# Designing a minibinder for a TonB C-terminal domain

The chemical problem at this site is to satisfy several kinds of surface with one small fold. Aromatic rings need nonpolar cover, an exposed strand edge offers backbone hydrogen bonds, and charged side chains of both signs need partners or water. The target is a TonB C-terminal domain-containing protein from Flavobacteriaceae, and the binder has 89 residues. All structures and binding outcomes here are computed predictions, not measurements.

Target sequence: MNIRNLNFLIFLMALPFLSNGQIPKGHFLDSDGEIKPFKQEKKGLYHYAILSEQPFENNCPKKQSQKKKIICIEDSLSDMLHKKLNLESDYKGRVYIYLTVNEEAEIEDINVTSYPNSDEINGLVENATKELPFKSATYEDKIVKARLWTFLALE

Starting binder: MTEEELDKLTKIAEKALPEIVEESPLVKAAKVKLVGPNFDDIIMFRIDIETAKGNDSLAFIAVKPGSDEDKVIEAFKKIVEDSAIESLQ

Predicted starting complex, target first:
């Protein structure tokens, strides 16, 4: 084995650790108890945790740990929604929001679930979400679809 | 999905984390956050992990309501420890 080939092999073994923009690991526990990759991103849909530019205006610092970035983005979206809803409702509960923002900065999919369930609050939250200042998200300089999640505790 | 199903699964997830923190020398702390149910009746959790060396790590797990409690606990423990190992490498 020559020295050049050994150095090349060592470099190749290190490439996974040098990957930029590492994707947070998603797991799905199936009915048989097997852990499988969670594959929502297969169709050009990108998790907000790995985006270069988020699909909405925010003030989250770009230079921080992956965990802090994800928390900041979730909190930023939640805070904007809280401000809209606290002026319009006396509902008290937990509300979960999932949405997809497409390449044209439009909401493509949205799911709002409230506990206790309220069709009225689900509609109000959906409407408030649609009013947010969405923009196109990017990943490595490419415009992409983005999946966002957030949670509201309404008092 | 019902609020009772959501709460039950959240309690199962919260039960698993102290166990792996006690059992694994690599995991200093683990905390679960319910990201929420999605459109397909799948419950998504984010697991915030601190390793024994102080590294931050996180993982996501999707679970269906009615999943077997012991299998959910084992899955959370494995995912937490695997995530800690990977972040230390």
């Amino acid at each position: 084995m020559n020295i050049r080939n050994l150095n090349f092999l060592i470099f190749l073994m290190a490439l996974p650790f040098l990957s930029n923009g590492q994707i947070p690991k998603g797991h799905f526990l199936d009915s048989d108890g097997e852990i499988k990759p969670f594959k929502q991103e297969k169709k050009g849909l990108y998790h907000y945790a790995i985006l270069s530019e988020q699909p909405f205006e925010n003030n989250c610092p770009k230079k921080q740990s992956q965990k802090k970035k994800i928390i900041c983005i979730e909190d930023s979206l939640s805070d904007m929604l809280h401000k809209k809803l606290n002026l319009e409702s006396d509902y008290k509960g937990r509300v979960y929001i999932y949405l997809t923002v497409n390449e044209e900065a439009e909401i493509e999919d949205i799911n709002v679930t409230s506990y206790p369930n309220s069709d009225e609050i689900n509609g109000l939250v959906e409407n408030a979400t649609k009013e947010l200042p969405f923009k196109s998200a990017t990943y490595e300089d490419k415009i992409v679809k983005a999946r966002l999640w957030t949670f509201l505790a309404l008092e | 999905m019902t609020e009772e199903e959501l709460d039950k699964l959240t309690k199962i997830a919260e039960k698993a984390l102290p166990e792996i923190v006690e059992e694994s020398p690599l995991v200093k702390a683990a905390k679960v956050k319910l990201v929420g149910p999605n459109f397909d009746d799948i419950i998504m959790f984010r697991i915030d992990i601190e390793t024994a060396k102080g590294n931050d790590s996180l993982a996501f797990i999707a679970v269906k309501p009615g999943s077997d409690e012991d299998k959910v606990i084992e899955a959370f423990k494995k995912i937490v420890e695997d995530s800690a190992i990977e972040s230390l490498q």

Each mutant is built on the best design so far, the incumbent, and compared with it. Mutations are always in the binder, and the residues they contact belong to the target. Because mutations arrive together, no outcome can be assigned to one alone.

## The central sheet and its loop

Problem: A mutant has F to H at position 39 and F to I at position 60. Loop residue F39 touches target N111, while F60, on the third strand, lies against target P24 and H47. Does this weaken or strengthen predicted binding?

Solution: Neither; it is about steady, and the starting design remains the incumbent. H39 hydrogen-bonds to target Y98. I60 keeps the backbone bonds to target K25 and H27 and trades P24 for A49, so gains and losses may cancel.

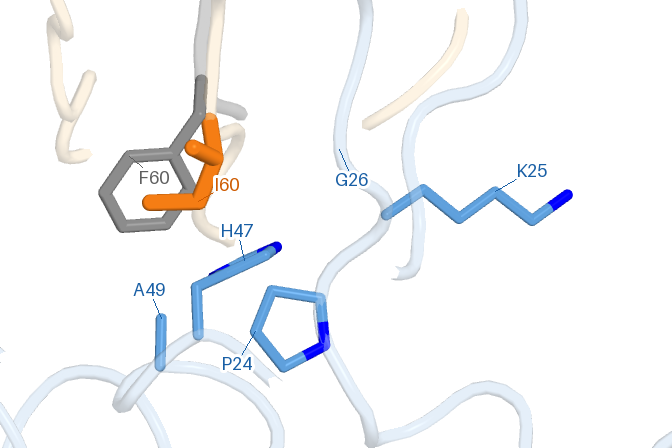
F to I at position 60 near target P24, H47 and A49, with the old side chain gray, the new one orange and target residues blue. Dashes in these pictures mark polar contacts in a single prediction; the description keeps to bonds found in a majority of the models.

Problem: Take F to P at position 39, beside target N111, and A to K at position 62, which touches target F28 and F38 from the third strand. True or false: predicted binding weakens.

Solution: False, it becomes much stronger, and both mutations carry forward. P39 rests on target Y98 and may stiffen the loop. K62 keeps the ring contacts and the backbone bonds to target H27 and L29, and adds a salt bridge to E41. Lysine plausibly suits this spot because its long nonpolar stem ends in a charge.

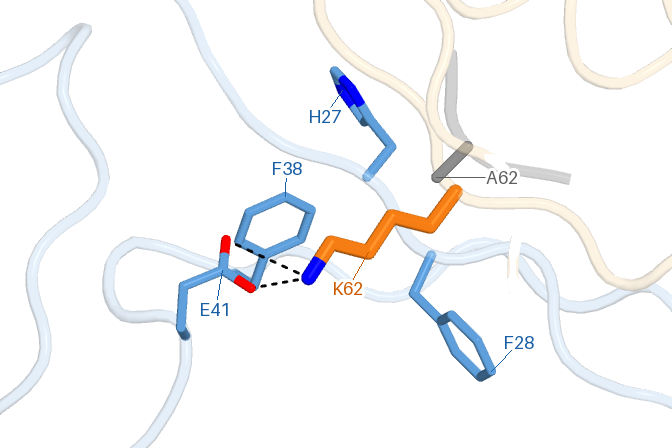
A to K at position 62, with target H27, F28, F38 and E41.

Problem: Consider K to V at position 33 and K to Q at position 64. First-strand K33 forms a salt bridge with target E74; K64 has no lasting contact. State whether the pair is favourable or unfavourable for predicted binding.

Solution: Favourable, and this becomes the incumbent. Binder V33 and V35 now meet target F151, and Q64 lies on F28. Covering these rings probably outweighs the lost salt bridge.

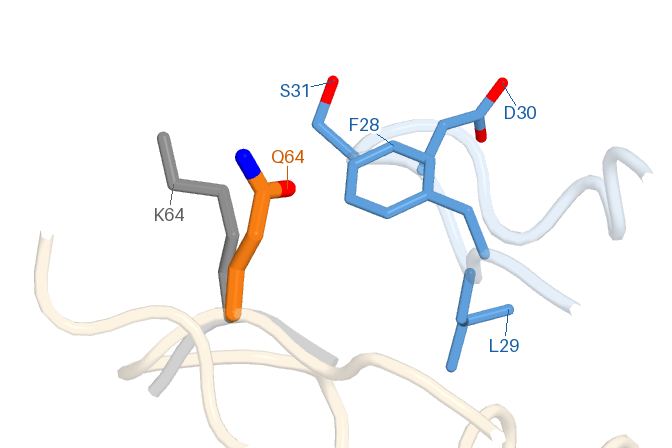
K to Q at position 64, with target F28, L29, D30 and S31.

Problem: Next come R to F at position 46 and K to P at position 62. Second-strand R46 pairs with target E74, and K62 bonds to the backbone of target H27 and L29. Do they reduce predicted binding?

Solution: Yes, sharply, and the incumbent stays. No reliable complex emerges, so new contacts cannot be read. Proline lacks the amide hydrogen needed for strand pairing and phenylalanine cannot form a salt bridge; either could be responsible.

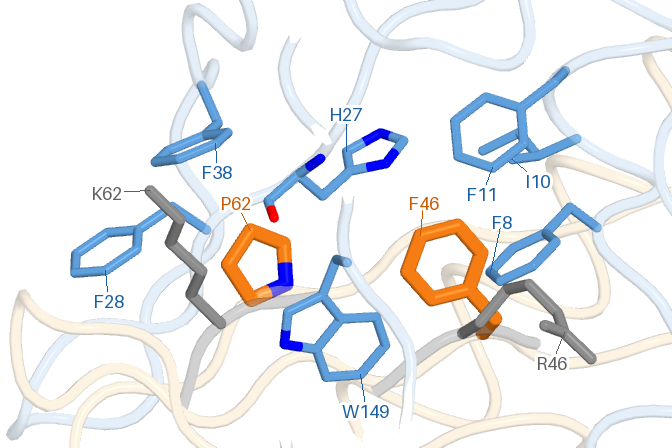
K to P at position 62 and R to F at position 46, with target H27, F28, F38 and W149.

## Polar contacts around the sheet

Problem: The mutations are D to N at position 7 and P to E at position 39. D7, in the first helix, pairs with target R94, and P39 touches target Y98 and N111. What happens to predicted binding?

Solution: It likely goes down, so neither is kept. E39 hydrogen-bonds to target Y98, but N7 has no stable partner and binder E3 also loses its bridge to target R94. Leaving that arginine unpaired may be the cost.

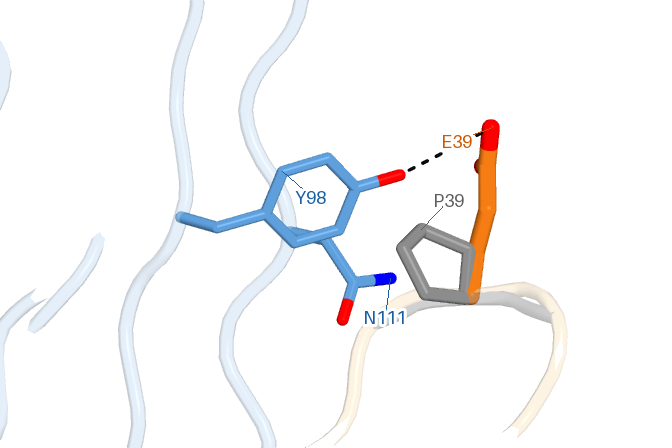
P to E at position 39, with target Y98 and N111.

Problem: Try P to F at position 39, again at target Y98 and N111, with D to E at position 56. Third-strand D56 hydrogen-bonds to target S65 and forms a salt bridge with K67. Does predicted binding weaken or strengthen?

Solution: It weakens greatly, and the incumbent stands. F39 touches more of the target, including D109, I110 and R147, but E56 loses both polar bonds, and contacts with target W149 and F151 thin out. The longer acid may misplace its charge.

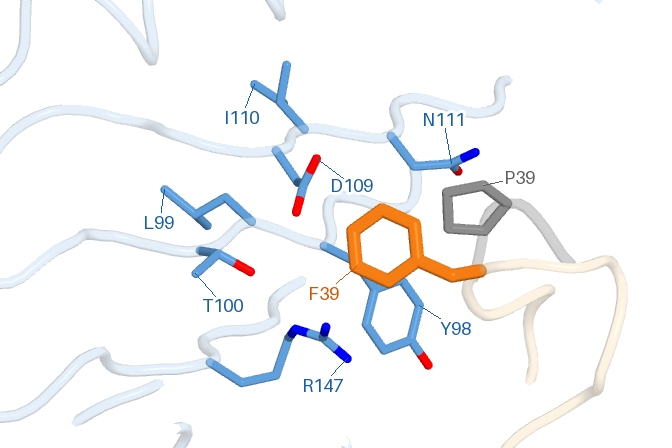
P to F at position 39, with target Y98, D109, N111 and R147.

Problem: A mutant carries N to K at position 38 and S to R at position 87. N38 ends the first strand against target Y98 and W149; S87, in the second helix, has no regular partner. True or false: predicted binding weakens.

Solution: True, by a wide margin, and the mutant is dropped. K38 gains a salt bridge to target E41 but sits close to target R147, where repulsion may outweigh the gain. R87 only grazes target Q22.

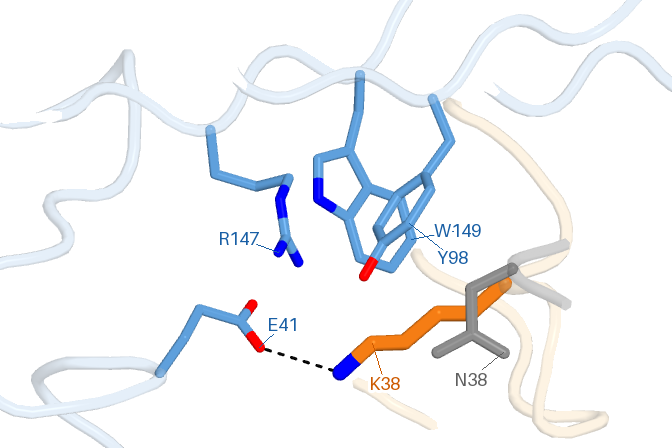
N to K at position 38, with target E41, Y98, R147 and W149.

## The strand edge and neighbouring rings

Problem: The mutations are D to E at position 40, M to Q at position 44, F to Y at position 45 and S to A at position 67. Only M44, on the second strand, has stable contacts, with target F38 and W149. State whether the set is favourable or unfavourable for predicted binding.

Solution: Favourable; all four carry forward. Q44 stays on target W149 and hydrogen-bonds to H47. Binder A67 and Q64 gain backbone bonds to target S31 and L29 respectively, and this longer pairing probably helps. E40 and Y45 make no lasting contact.

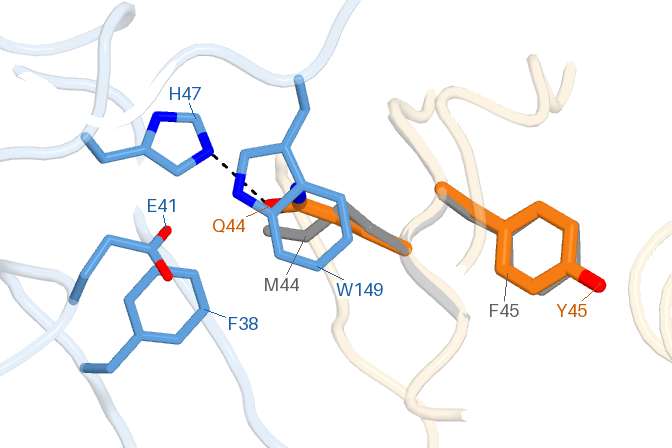
M to Q at position 44 and F to Y at position 45, with target F38, E41, H47 and W149.

Problem: Take P to L at position 39 and F to L at position 60. P39 touches target Y98 and N111, while F60 now spans target P24, H47, Y48 and A49. Do they reduce predicted binding?

Solution: Yes, greatly, and the incumbent is unchanged. L39 keeps its neighbours, but of those four residues L60 touches only H47, and it loses the backbone bond to target K25. Isoleucine, tolerated earlier, kept that bond and reached A49, so fit may matter more than aromaticity.

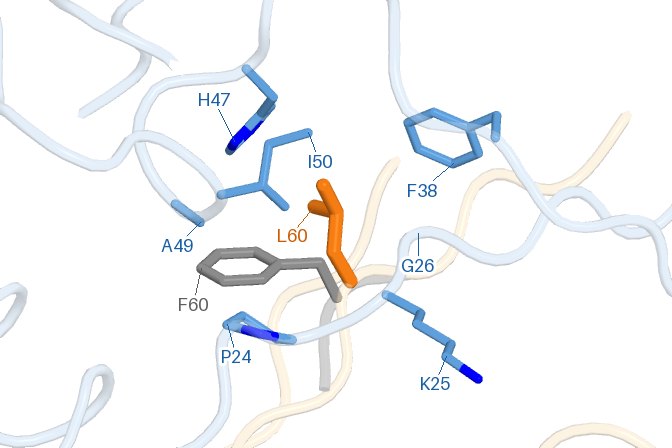
F to L at position 60, with target P24, K25, H47 and A49.

Problem: Consider I to W at position 61 and A to L at position 75. Third-strand I61 touches target H27 and L29, and second-helix A75 touches target L29 and I35. What happens to predicted binding?

Solution: It likely falls steeply, and neither is kept. The model finds no trustworthy arrangement of the pair. Two larger side chains may overcrowd the space around target L29.

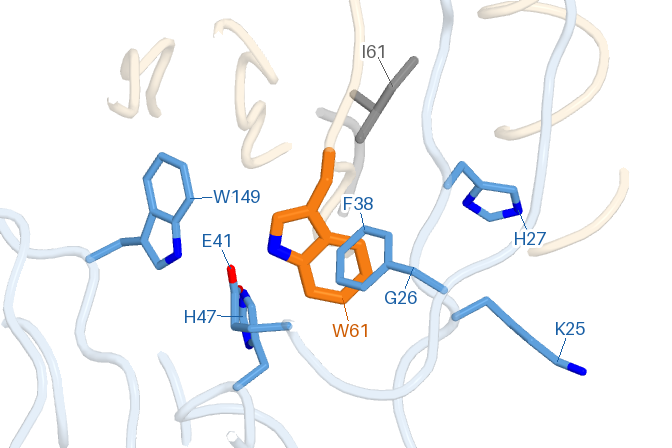
I to W at position 61, laid onto the earlier design's pose, with target K25, G26, H27 and F38.

Problem: Now try I to V at position 61 and V to I at position 72. I61 touches target H27 and L29, and V72, in the second helix, also touches L29. Does predicted binding weaken or strengthen?

Solution: It strengthens, giving a new incumbent. V61 only brushes the target, while binder I72 and F76 both meet target L29. Binder N38 gains a hydrogen bond to target E41, though F60 loses its bond to target K25. Trimming the strand residue may let the helix settle closer.

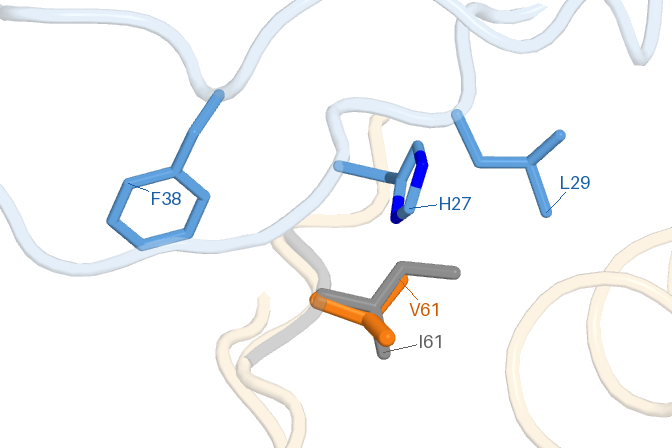
I to V at position 61, with the earlier binder laid onto the mutant's pose, near target H27, L29 and F38.

Problem: A mutant has G to W at position 36 and F to V at position 60. First-strand G36 skims target Y96 and W149; F60 contacts target P24, F38, H47, Y48 and A49. True or false: predicted binding weakens.

Solution: True, it becomes far weaker, and the incumbent stays. W36 lies against target Y96 and W149, but binder V33 and V35 lose their aromatic partners, perhaps displaced by its bulk. V60, like leucine before it, reaches only H47 of that group.

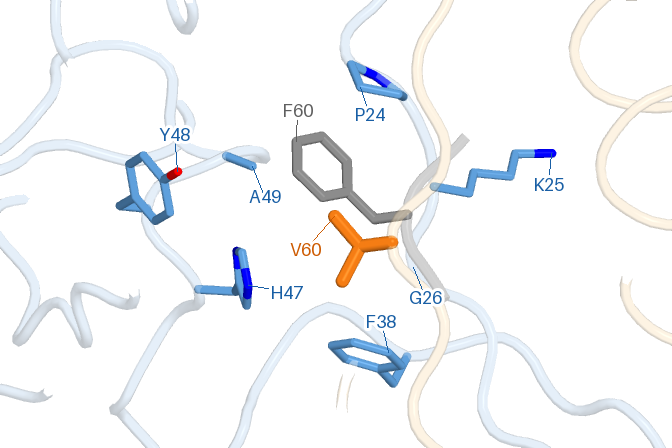
F to V at position 60, with target P24, F38, H47, Y48 and A49.

## The helices and adjoining strands

Problem: The mutations are L to F at position 6 and D to E at position 48. First-helix L6 touches target Y115, and second-strand D48 touches target K67. State whether they are favourable or unfavourable for predicted binding.

Solution: Unfavourable, so neither is kept. F6 adds target Y96 and E48 adds I71, but binder E3 and D7 both lose their salt bridges to target R94. The larger ring may nudge the helix out of place.

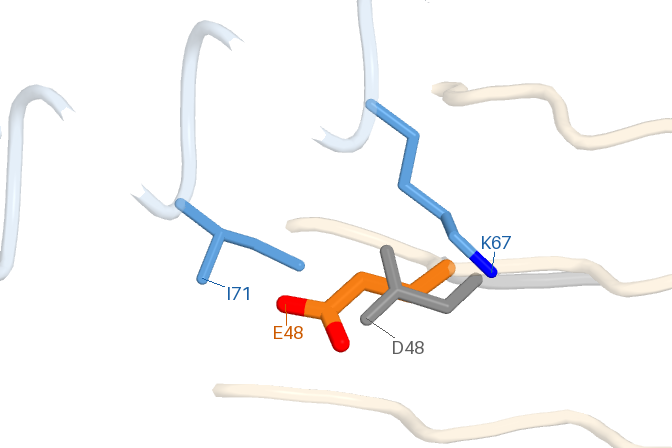
D to E at position 48, with target K67 and I71.

Problem: Take R to P at position 46, where arginine pairs with target E74, and D to H at position 82, a second-helix site with no regular partner. Do they reduce predicted binding?

Solution: Yes, heavily, and the incumbent stands. P46 touches target W149 and H82 hydrogen-bonds to H27, but the binder shifts, and its V33 and V35 leave target F151. As with phenylalanine at 46, the salt bridge is forfeited, and proline may also distort the strand.

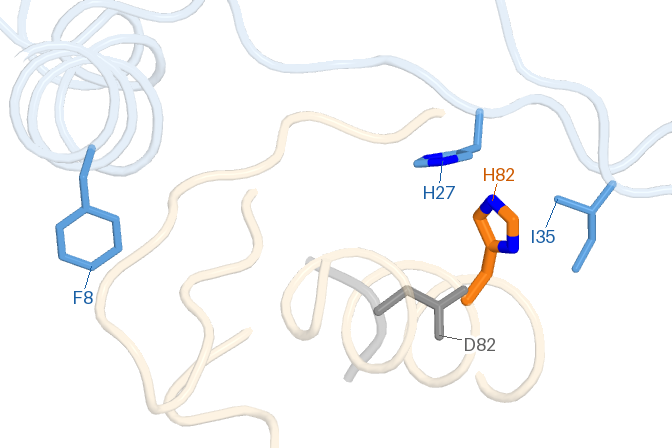
D to H at position 82, with target F8, H27 and I35.

Problem: Consider V to L at position 35, K to R at position 62, D to E at position 82 and E to D at position 86. V35 touches target W149 and F151, and K62 touches F28, F38, W149 and the K39 backbone. D82 has no stable partner, and E86 pairs with target K25. What happens to predicted binding?

Solution: It likely goes down, and the set is dropped. L35 and D86 keep their partners, R62 bridges to target E41 but leaves W149, and E82 bonds to H27. Both distant salt bridges to target R94 vanish, which may matter, though the local contacts do not explain why.

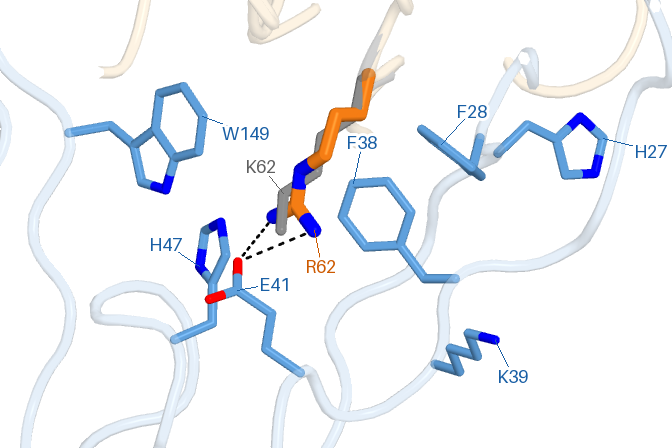
K to R at position 62, with target F28, F38, K39, E41 and W149.

Problem: Try L to S at position 34 and V to W at position 63. First-strand L34 touches target Y96, and third-strand V63 touches target L29. Does predicted binding weaken or strengthen?

Solution: It weakens greatly, leaving the incumbent in place. Both new residues keep the same partners, but hydrogen bonds to target E41 and K39 disappear. Serine probably covers the tyrosine poorly, and tryptophan may crowd target L29.

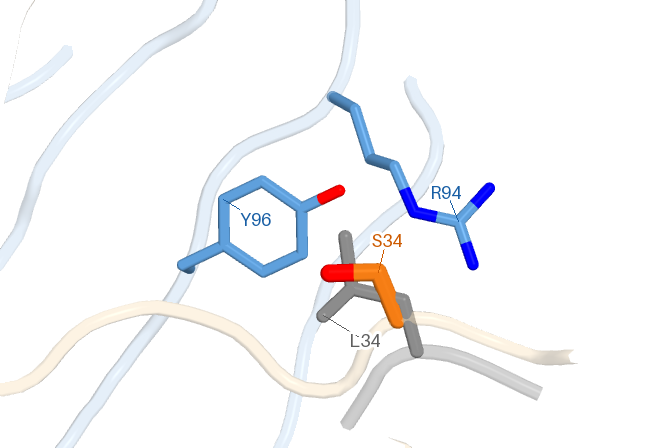
L to S at position 34, with target R94 and Y96.

Problem: A mutant has A to P at position 75 and I to F at position 85, both in the second helix. A75 touches target L29 and I35; I85 has no lasting contact. True or false: predicted binding weakens.

Solution: True, it becomes much weaker, and neither is kept. P75 loses target I35, F85 finds no partner, and binder K62 loses its backbone bond to target H27. Proline probably disturbs the helix and the strand pairing beside it.

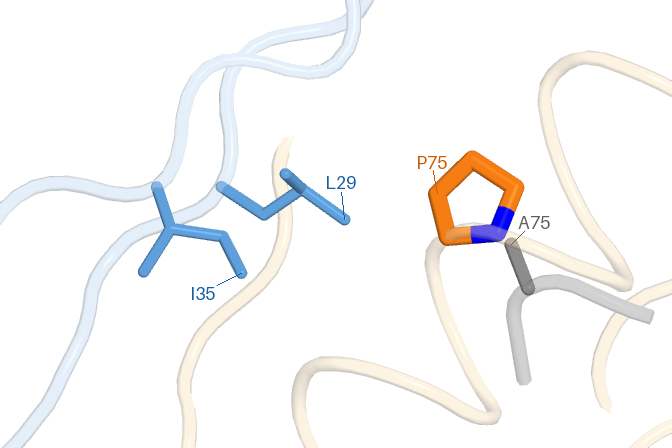
A to P at position 75, with target L29 and I35.

## What this target wants

The best design is the incumbent that gained V61 and I72. It is predicted to bind far better than the start, with a confidently modelled interface.

Final binder: MTEEELDKLTKIAEKALPEIVEESPLVKAAKVVLVGPNPEDIIQYRIDIETAKGNDSLAFVKVQPGADEDKIIEAFKKIVEDSAIESLQ

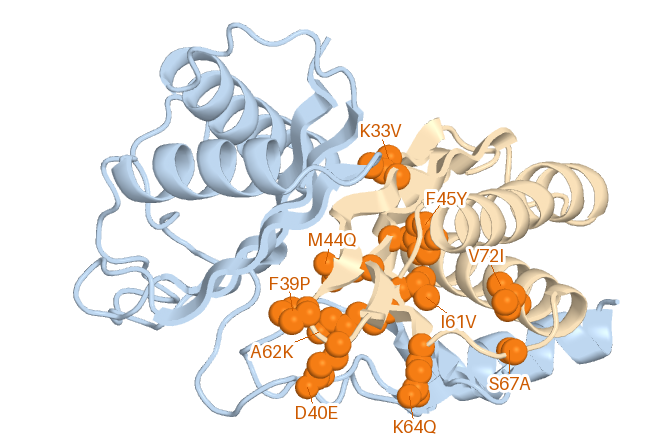
The final complex, with the target pale blue, the binder pale orange and side chains that differ from the start shown as orange spheres.

The predictions favour a binder whose third strand pairs with target H27 and L29 through positions 60, 62 and 64, with loop residue 67 extending the pairing to S31. They favour a broad hydrophobic side chain at 60, lysine at 62, and modest nonpolar residues at 61, 63, 72 and 75 around target L29.

Across the target's aromatic face, they favour aliphatic residues at binder positions 33 to 35, a neutral amide at 38 and 44, and proline at 39. The preferred charges are binder E3 and D7 for target R94, binder R46 for target E74, and binder D56 for target K67.

They disfavour mutants with proline at binder positions 46, 62 or 75, tryptophan at 36, 61 or 63, leucine or valine at 60, or a positive charge at 38 near target R147. Each lesson rests on combined mutations, but extra contacts repeatedly fail to improve predicted binding when established ones are lost.